Tuning a minibinder against a Neisseria branched-chain amino acid ABC transporter

We start with a 93-residue helical minibinder that lays its first and fourth helices against a largely helical site. Its target is a branched-chain amino acid ABC transporter from Neisseria, possibly just one domain of it.

The target sequence: MPNAYEEYQTALRQIDELMAYLRSHQSPACALAEEEDAVLIRLADWKTDLRPQHRAAMLEIGRYYQRYIESGGQS

The starting binder: SEEEIEEEVKEELERIKKIVELYMEVQDEEVKEALRIFLSALREVIREGASEESIDSLISLFKSLMKKLGRRSKFFAKFILKRLRRLKRRLAA

A model of the two together, with the target as the first chain:
């Protein structure tokens, strides 16, 4: 479906931006580093295996994007 | 069939390779060096064709390398090991 494909392409761009952000902004705190590592692994997995029907995954990627890029960029 | 399983396992090993390559890009040099060693062994298994024995060797190698890196890589280690163990079970069937 066209809307699902557009959402899919957006999710792929968000993954790339999230991974670039995490690459540049590694937290020094051990607990935060663990959380960021887990997010990075999920992103890498999605980058290799995400499909347009994975709606829940795309929503979760969007929530990470909001947390780290849209909100974190202001902090 | 055995050929279908073999191709399925090869595809999954290629995905694991890509995930490791992506993960290591954001890691310090100590982690990168360990993962280069793992990738070398992984590429060899992909080239030669996976077996239960070669997957076991990858698992053992990966565990030893990740032990050197400590707790900062524990989620990554769990993730990769889970996928490799799944492939071992797939080959056993």
């Amino acid at each position: 479906m066209p809307n699902a494909y557009e959402e899919y392409q957006t999710a792929l761009r968000q993954i790339d931006e999230l991974m670039a952000y995490l690459r540049s902004h590694q937290s020094p705190a051990c607990a935060l580093a663990e959380e960021e590592d887990a997010v990075l692994i999920r992103l890498a997995d999605w980058k290799t295996d995400l499909r347009p029907q994975h709606r829940a995954a795309m929503l979760e990627i969007g929530r990470y994007y909001q947390r780290y890029i849209e909100s974190g960029g202001q902090s | 069939s055995e050929e279908e399983i073999e191709e399925e396992v090869k595809e999954e090993l290629e995905r694991i390779k890509k995930i490791v390559e992506l993960y290591m890009e954001v890691q310090d040099e100590e982690v990168k060096e360990a993962l280069r060693i793992f990738l070398s062994a992984l590429r060899e298994v992909i080239r030669e064709g996976a077996s239960e024995e070669s997957i076991d060797s990858l698992i053992s190698l990966f565990k030893s390398l990740m032990k050197k890196l400590g707790r900062r890589s524990k989620f990554f280690a769990k993730f990769i090991l889970k996928r490799l163990r799944r492939l071992k079970r797939r080959l056993a069937a």

From the binder's first helix, Ile19, Leu22, Tyr23 and Val26 cover a surface that includes target Met19, Leu40, Ile41 and Ala44. From the fourth, Phe75, Phe76 and Phe79 rest around target Ala38 and Ile41. Salt bridges join binder Glu25, Lys74 and Arg83 to target Arg23, Glu34 and Asp45, respectively.

Every structure and verdict here is a computer prediction, with no experiment behind it. Each design swaps binder residues in the template, the best design so far, and is compared with it.

1. We begin with p.Val26Ile, which ranks lower. In the template, this first-helix valine touches target Arg23 and Leu40, and its backbone hydrogen-bonds to target Gln26. Isoleucine adds just one carbon, yet the model can no longer place the binder reliably. The old contacts do not explain why.

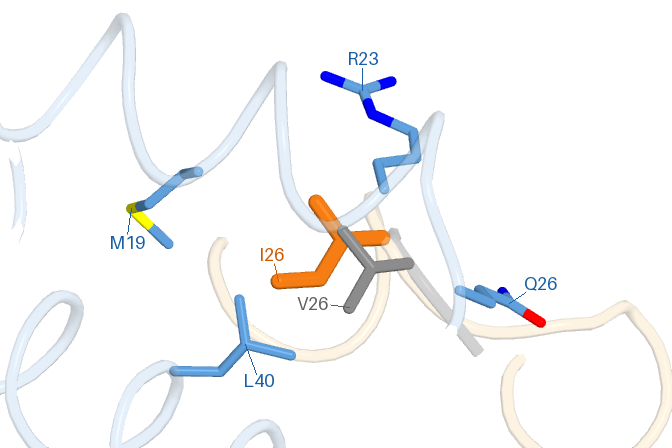
p.Val26Ile, with the old side chain in gray, the new one in orange, and target Met19, Arg23, Gln26 and Leu40 in blue. Throughout, dashed lines are the polar contacts of just the one model drawn; a bond that most other predictions lack is treated as absent in the text.

2. On the fourth helix, p.Phe75Glu is predicted to be damaging. The phenylalanine lies against target Glu34 and Ala38, and with glutamate the binder's position becomes uncertain. Plausibly, a negative charge is unwelcome beside an acidic residue and makes a poor cover for alanine's methyl group.

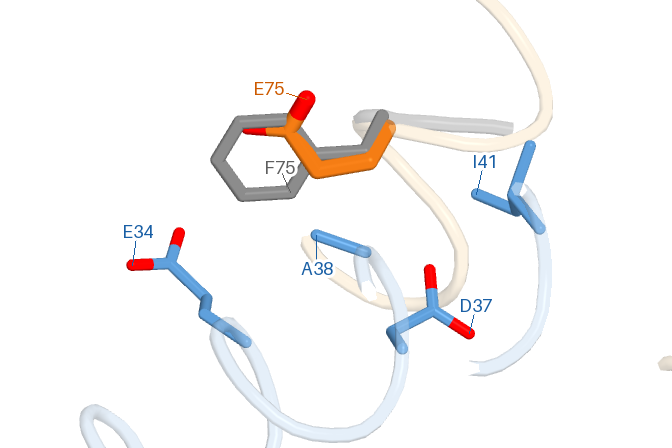
p.Phe75Glu overlaid on the template's pose, with target Glu34, Asp37, Ala38 and Ile41.

3. The opposite charge, p.Phe75Lys, is also inferior by the score. Lysine could in principle pair with target Glu34, but no dependable complex emerges. Since both charges fare poorly, the likelier problem is losing a nonpolar surface against target Ala38.

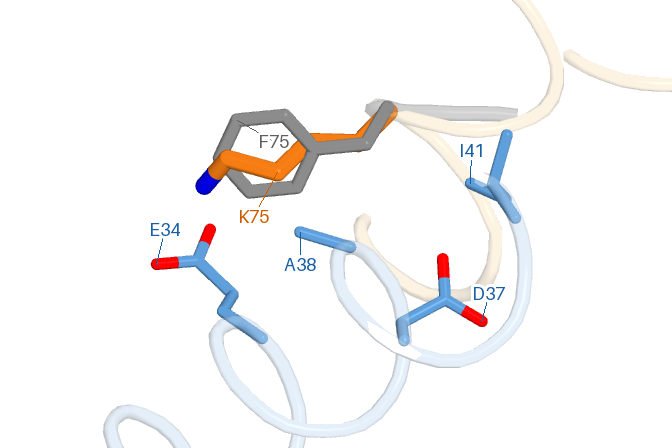
p.Phe75Lys superimposed on the template's pose, near target Glu34, Asp37, Ala38 and Ile41.

4. Further along that helix, p.Arg83Gln is predicted to diminish binding. The arginine forms a salt bridge with target Asp45. Glutamine is shorter and neutral, and the model is left unsure of the docking, which suggests that this charge pair helps hold the helix in place.

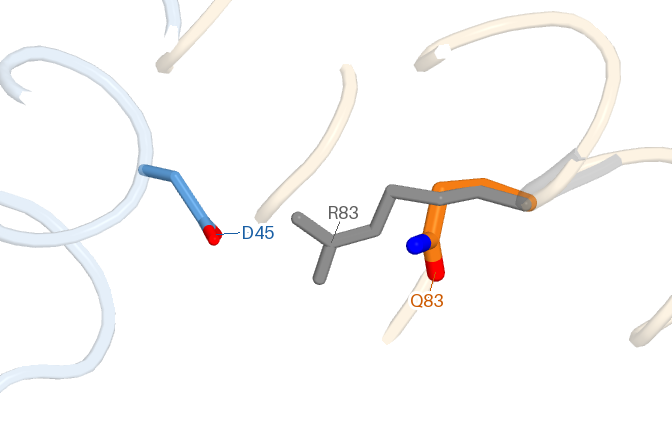
p.Arg83Gln laid over the template's pose, with target Asp45.

5. With p.Phe79His, the design ranks lower. The template's phenyl ring sits against target Ile41 and Asp45. Histidine keeps a flat ring, but a smaller, more polar one that probably covers the isoleucine less well. No convincing arrangement is found.

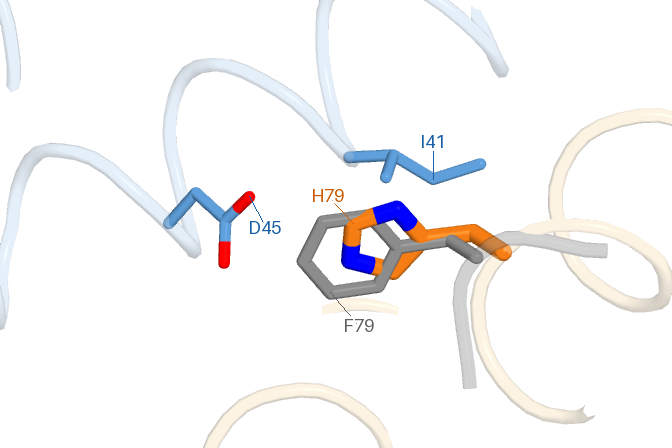
p.Phe79His beside target Ile41 and Asp45.

6. At the same position, p.Phe79Leu is predicted to be damaging. Leucine keeps the nonpolar character, yet the binding mode is again unresolved. So greasiness alone seems insufficient, and the contact with target Ile41 and Asp45 may need phenylalanine's broad face.

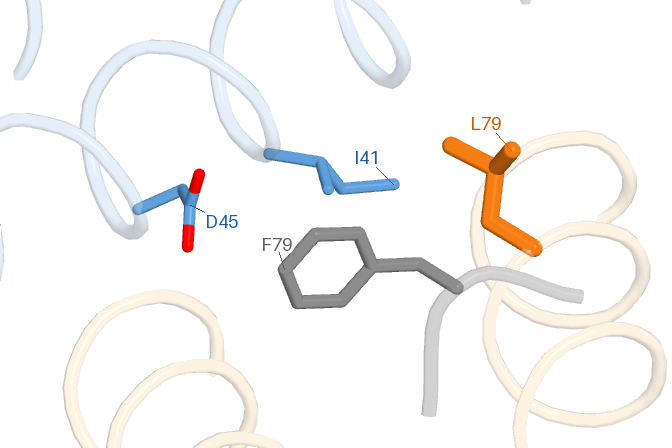
p.Phe79Leu with target Ile41 and Asp45.

7. Back on the first helix, p.Tyr23Leu is inferior by the score. This tyrosine does two jobs: it hydrogen-bonds to target Asp37, and it nestles against that residue, Leu40 and Ile41. Leucine has neither hydroxyl nor ring, and yields no trustworthy placement. Either loss could matter.

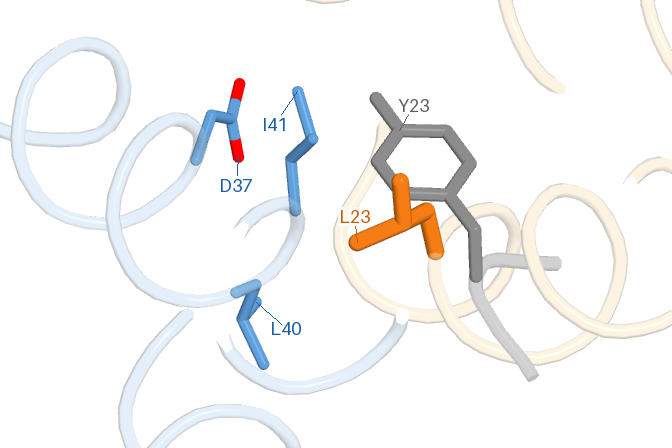
p.Tyr23Leu among target Asp37, Leu40 and Ile41.

8. The pair p.Gln27Asn + p.Lys74Phe ranks lower. Binder Gln27, in a loop, only grazes target Asp37 and Leu40, whereas binder Lys74 makes a salt bridge to target Glu34 that phenylalanine cannot form. The docking turns doubtful. The lost charge is a natural suspect, but we cannot separate the two swaps.

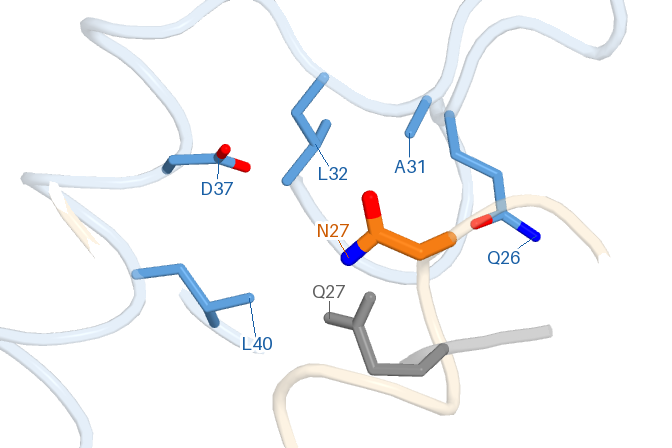
The p.Gln27Asn swap, with target Gln26, Ala31, Leu32, Asp37 and Leu40.

9. Together, p.Arg72Gly + p.Phe79Tyr are predicted to diminish binding. The loop arginine brushes target Asp37, and the phenylalanine presses on target Ile41 and Asp45. The model offers no firm complex. Glycine might loosen the loop, or tyrosine's hydroxyl might fit badly; either swap could be responsible.

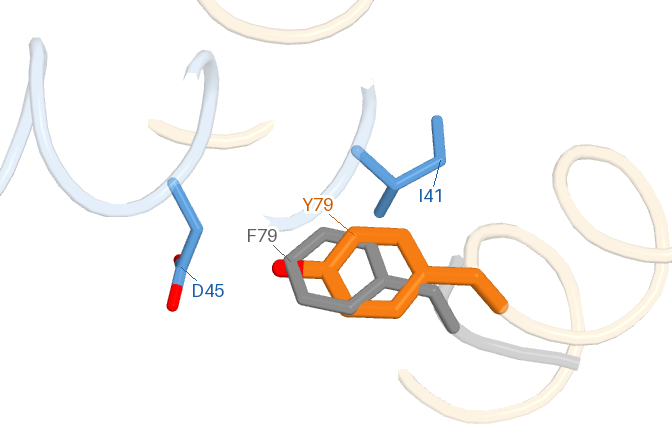
The p.Phe79Tyr swap next to target Ile41 and Asp45.

10. Next comes p.Lys74Met + p.Arg83Gln, which is inferior by the score. Both fourth-helix salt bridges, to target Glu34 and Asp45, lose their positive partner, and the binder finds no clear seat. The glutamine already ranks lower by itself, so we learn little about the methionine.

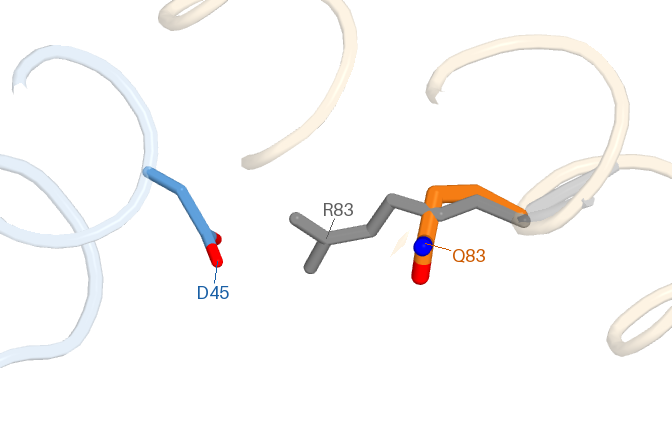
The p.Arg83Gln swap overlaid on the template's pose, facing target Asp45.

11. Taken alone, p.Arg72Tyr ranks lower. The arginine has only marginal contact with target Asp37, yet with tyrosine the placement is unreliable. That contact explains little, though the loop's shape, or a positive charge near an acidic surface, may matter.

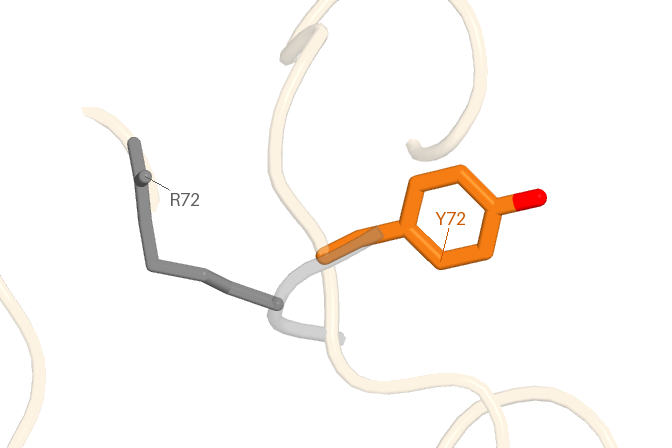
p.Arg72Tyr superimposed on the template's pose, with no target residue close enough to draw.

12. A charge reversal, p.Glu25Arg, is predicted to be damaging. The first-helix glutamate pairs with target Arg23, so the swap would trade attraction for two neighboring positive charges. Repulsion is a reasonable guess, although the model gives no settled complex in which to check.

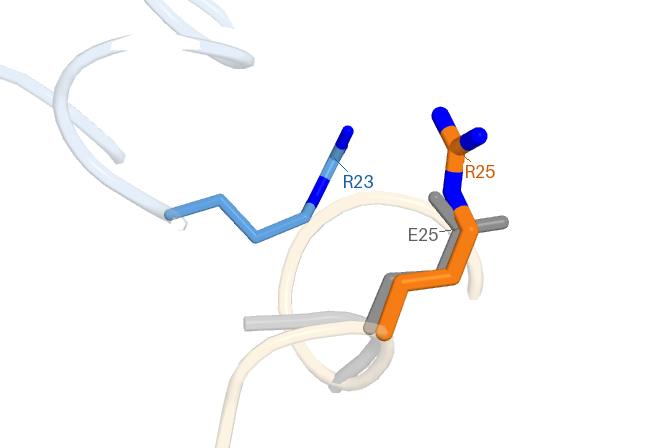
p.Glu25Arg laid over the template's pose, with target Arg23.

13. Now p.Phe75Val, which ranks higher. Where the ring meets target Glu34 and Ala38, valine meets Ala38 and Ile41, a more nonpolar pairing that may suit a compact aliphatic side chain. Elsewhere, binder Arg15 is no longer close to the like-charged target Arg51, while binder Glu25 loses its salt bridge to target Arg23. This design becomes the template.

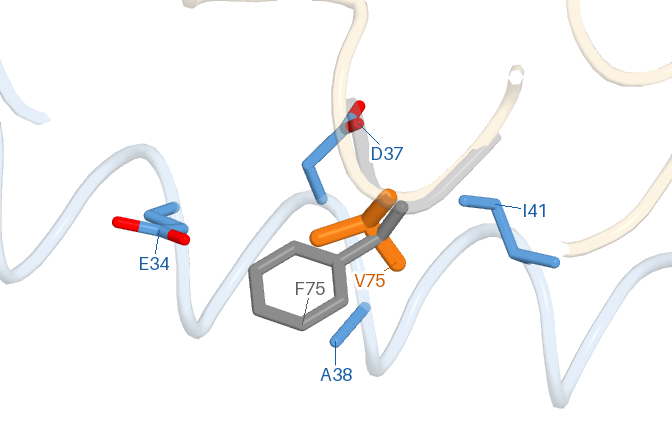
p.Phe75Val with target Glu34, Asp37, Ala38 and Ile41.

14. On this new template, p.Phe79Lys ranks far lower. Lysine might seem a good partner for target Asp45, but the phenylalanine also covers target Ile41, and without it no credible docking remains. As with histidine and leucine, the simplest reading is that a large nonpolar ring is missing.

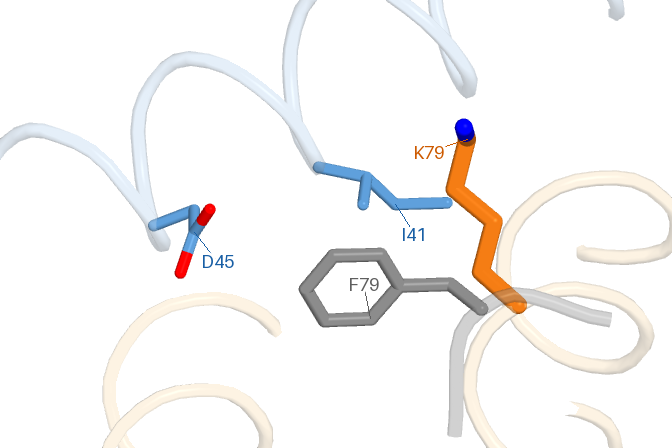
p.Phe79Lys alongside target Ile41 and Asp45.

15. In the first helix, p.Leu22Phe is predicted to diminish binding. The binder's leucine fits against target Ala44 and Lys47. With phenylalanine the model cannot settle on a complex, perhaps because a rigid ring is too bulky where the two helices approach closely.

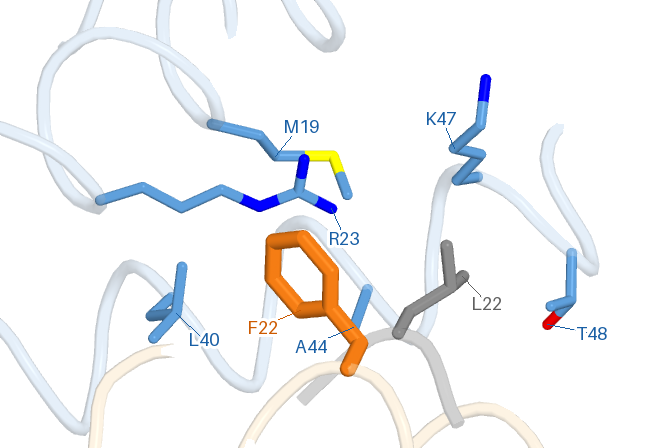
p.Leu22Phe surrounded by target Met19, Arg23, Leu40, Ala44, Lys47 and Thr48.

16. By the score, p.Val75His is far inferior. The valine contacts target Ala38 and Ile41, while histidine leaves the binder's position in doubt. This echoes glutamate and lysine: a polar side chain appears ill suited to this spot.

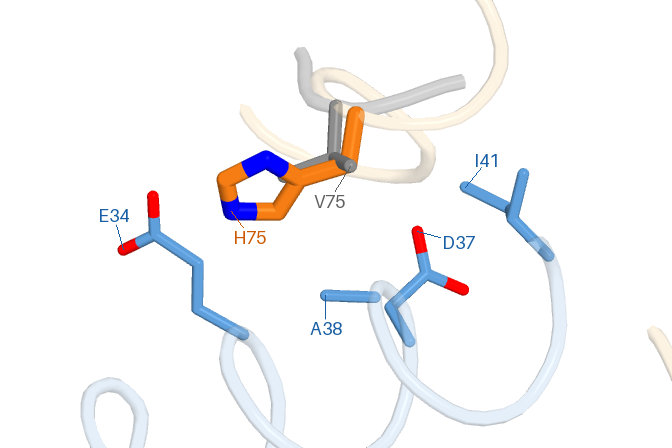
p.Val75His overlaid on the template's pose, near target Glu34, Asp37, Ala38 and Ile41.

17. The combination p.Val26Phe + p.Ile80Leu is predicted to boost binding greatly. Phenylalanine keeps the valine's contacts with target Arg23 and Leu40 and reaches on to target Met19 and Leu22. Binder position 80, on the fourth helix, has no lasting contact with the target before or after. The ring may fill a nonpolar hollow that valine and isoleucine cannot span, but neither swap is tested alone, so the credit stays with the pair. Both enter the template.

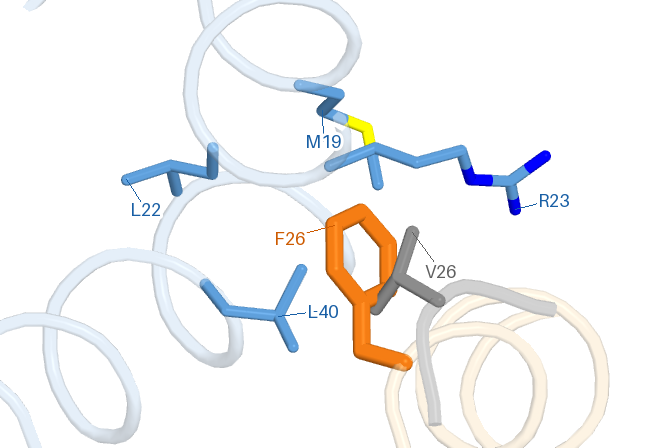
The p.Val26Phe swap against target Met19, Leu22, Arg23 and Leu40.

18. With p.Phe76Val + p.Arg83Leu, the design ranks far lower. Valine still touches target Ile41, as the phenylalanine does, but leucine gives up the salt bridge to target Asp45 and makes no stable contact instead. The binder shifts, and its first helix suffers too: binder Ile19, Leu22 and Tyr23 lose touch with target Thr48, Met19 and Leu40, respectively. The broken bridge fits what we see with glutamine, though the smaller side chain at position 76 may contribute.

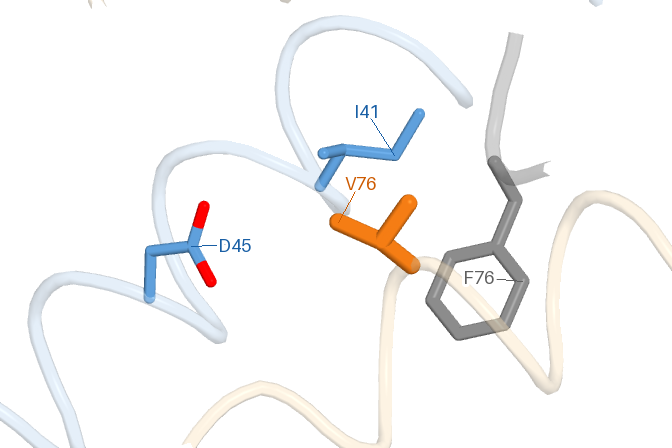
The p.Phe76Val swap with target Ile41 and Asp45.

19. The swap p.Val75Leu is predicted to be advantageous. In the current template, the valine touches only target Ile41; leucine instead lies against target Glu34 and Ala38, as the original phenylalanine does. Its longer reach and greater preference for helices may both help, while the position stays aliphatic. We carry it forward.

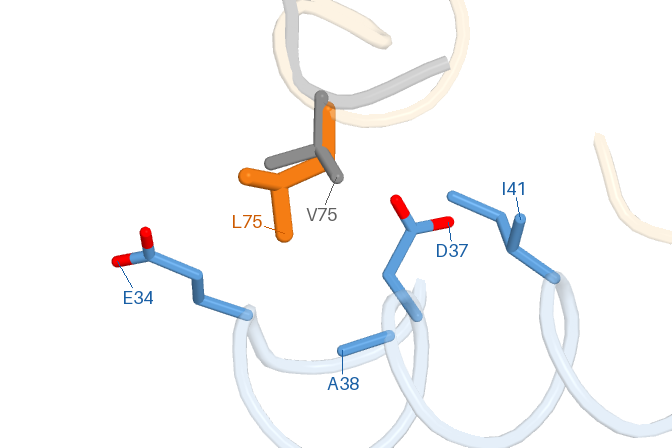
p.Val75Leu with target Glu34, Asp37, Ala38 and Ile41.

That brings us to the best design overall, p.Val26Phe + p.Phe75Leu + p.Ile80Leu relative to the start. It ranks far higher than the starting binder, and its interface is predicted with confidence.

The final sequence: SEEEIEEEVKEELERIKKIVELYMEFQDEEVKEALRIFLSALREVIREGASEESIDSLISLFKSLMKKLGRRSKLFAKFLLKRLRRLKRRLAA

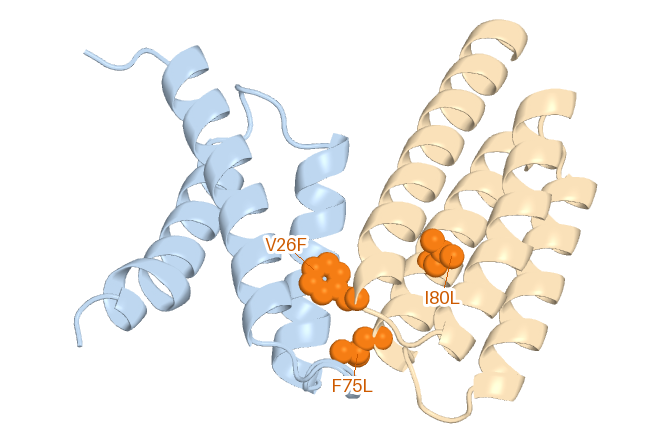
The whole final complex, with the target in pale blue, the binder in pale orange, and the side chains changed from the start as orange spheres.

So what does this target want from a binder? The predictions favor close nonpolar cover of its Met19, Ala38, Leu40, Ile41 and Ala44, bordered by matching polar groups.

On the binder's first helix, they favor leucine over phenylalanine at 22, and tyrosine at 23 for both packing and a hydrogen bond to target Asp37. Phenylalanine at 26, introduced together with leucine at 80, ends up touching target Met19, Leu22, Arg23, Leu32 and Leu40. Binder Ile19 and Arg15 are never varied: the first covers target Ala44, Asp45 and Thr48, and the second finishes in a salt bridge with target Asp49, though it is again near target Arg51.

On the fourth helix, the predictions favor an aliphatic residue at 75, with leucine the best of those tried, phenylalanine at 79 over target Ile41, and arginine at 83 opposite target Asp45. Phenylalanine at 76 also rests on that isoleucine, though its separate worth is untested.

They disfavor polar or charged side chains at binder positions 75 and 79, even with acidic target residues nearby, as well as a neutral residue at 83 or a positive one at 25, facing target Arg23. And similar chemistry is no guarantee: isoleucine at 26 and leucine at 79 both rank lower, so the predictions appear to reward shape as well.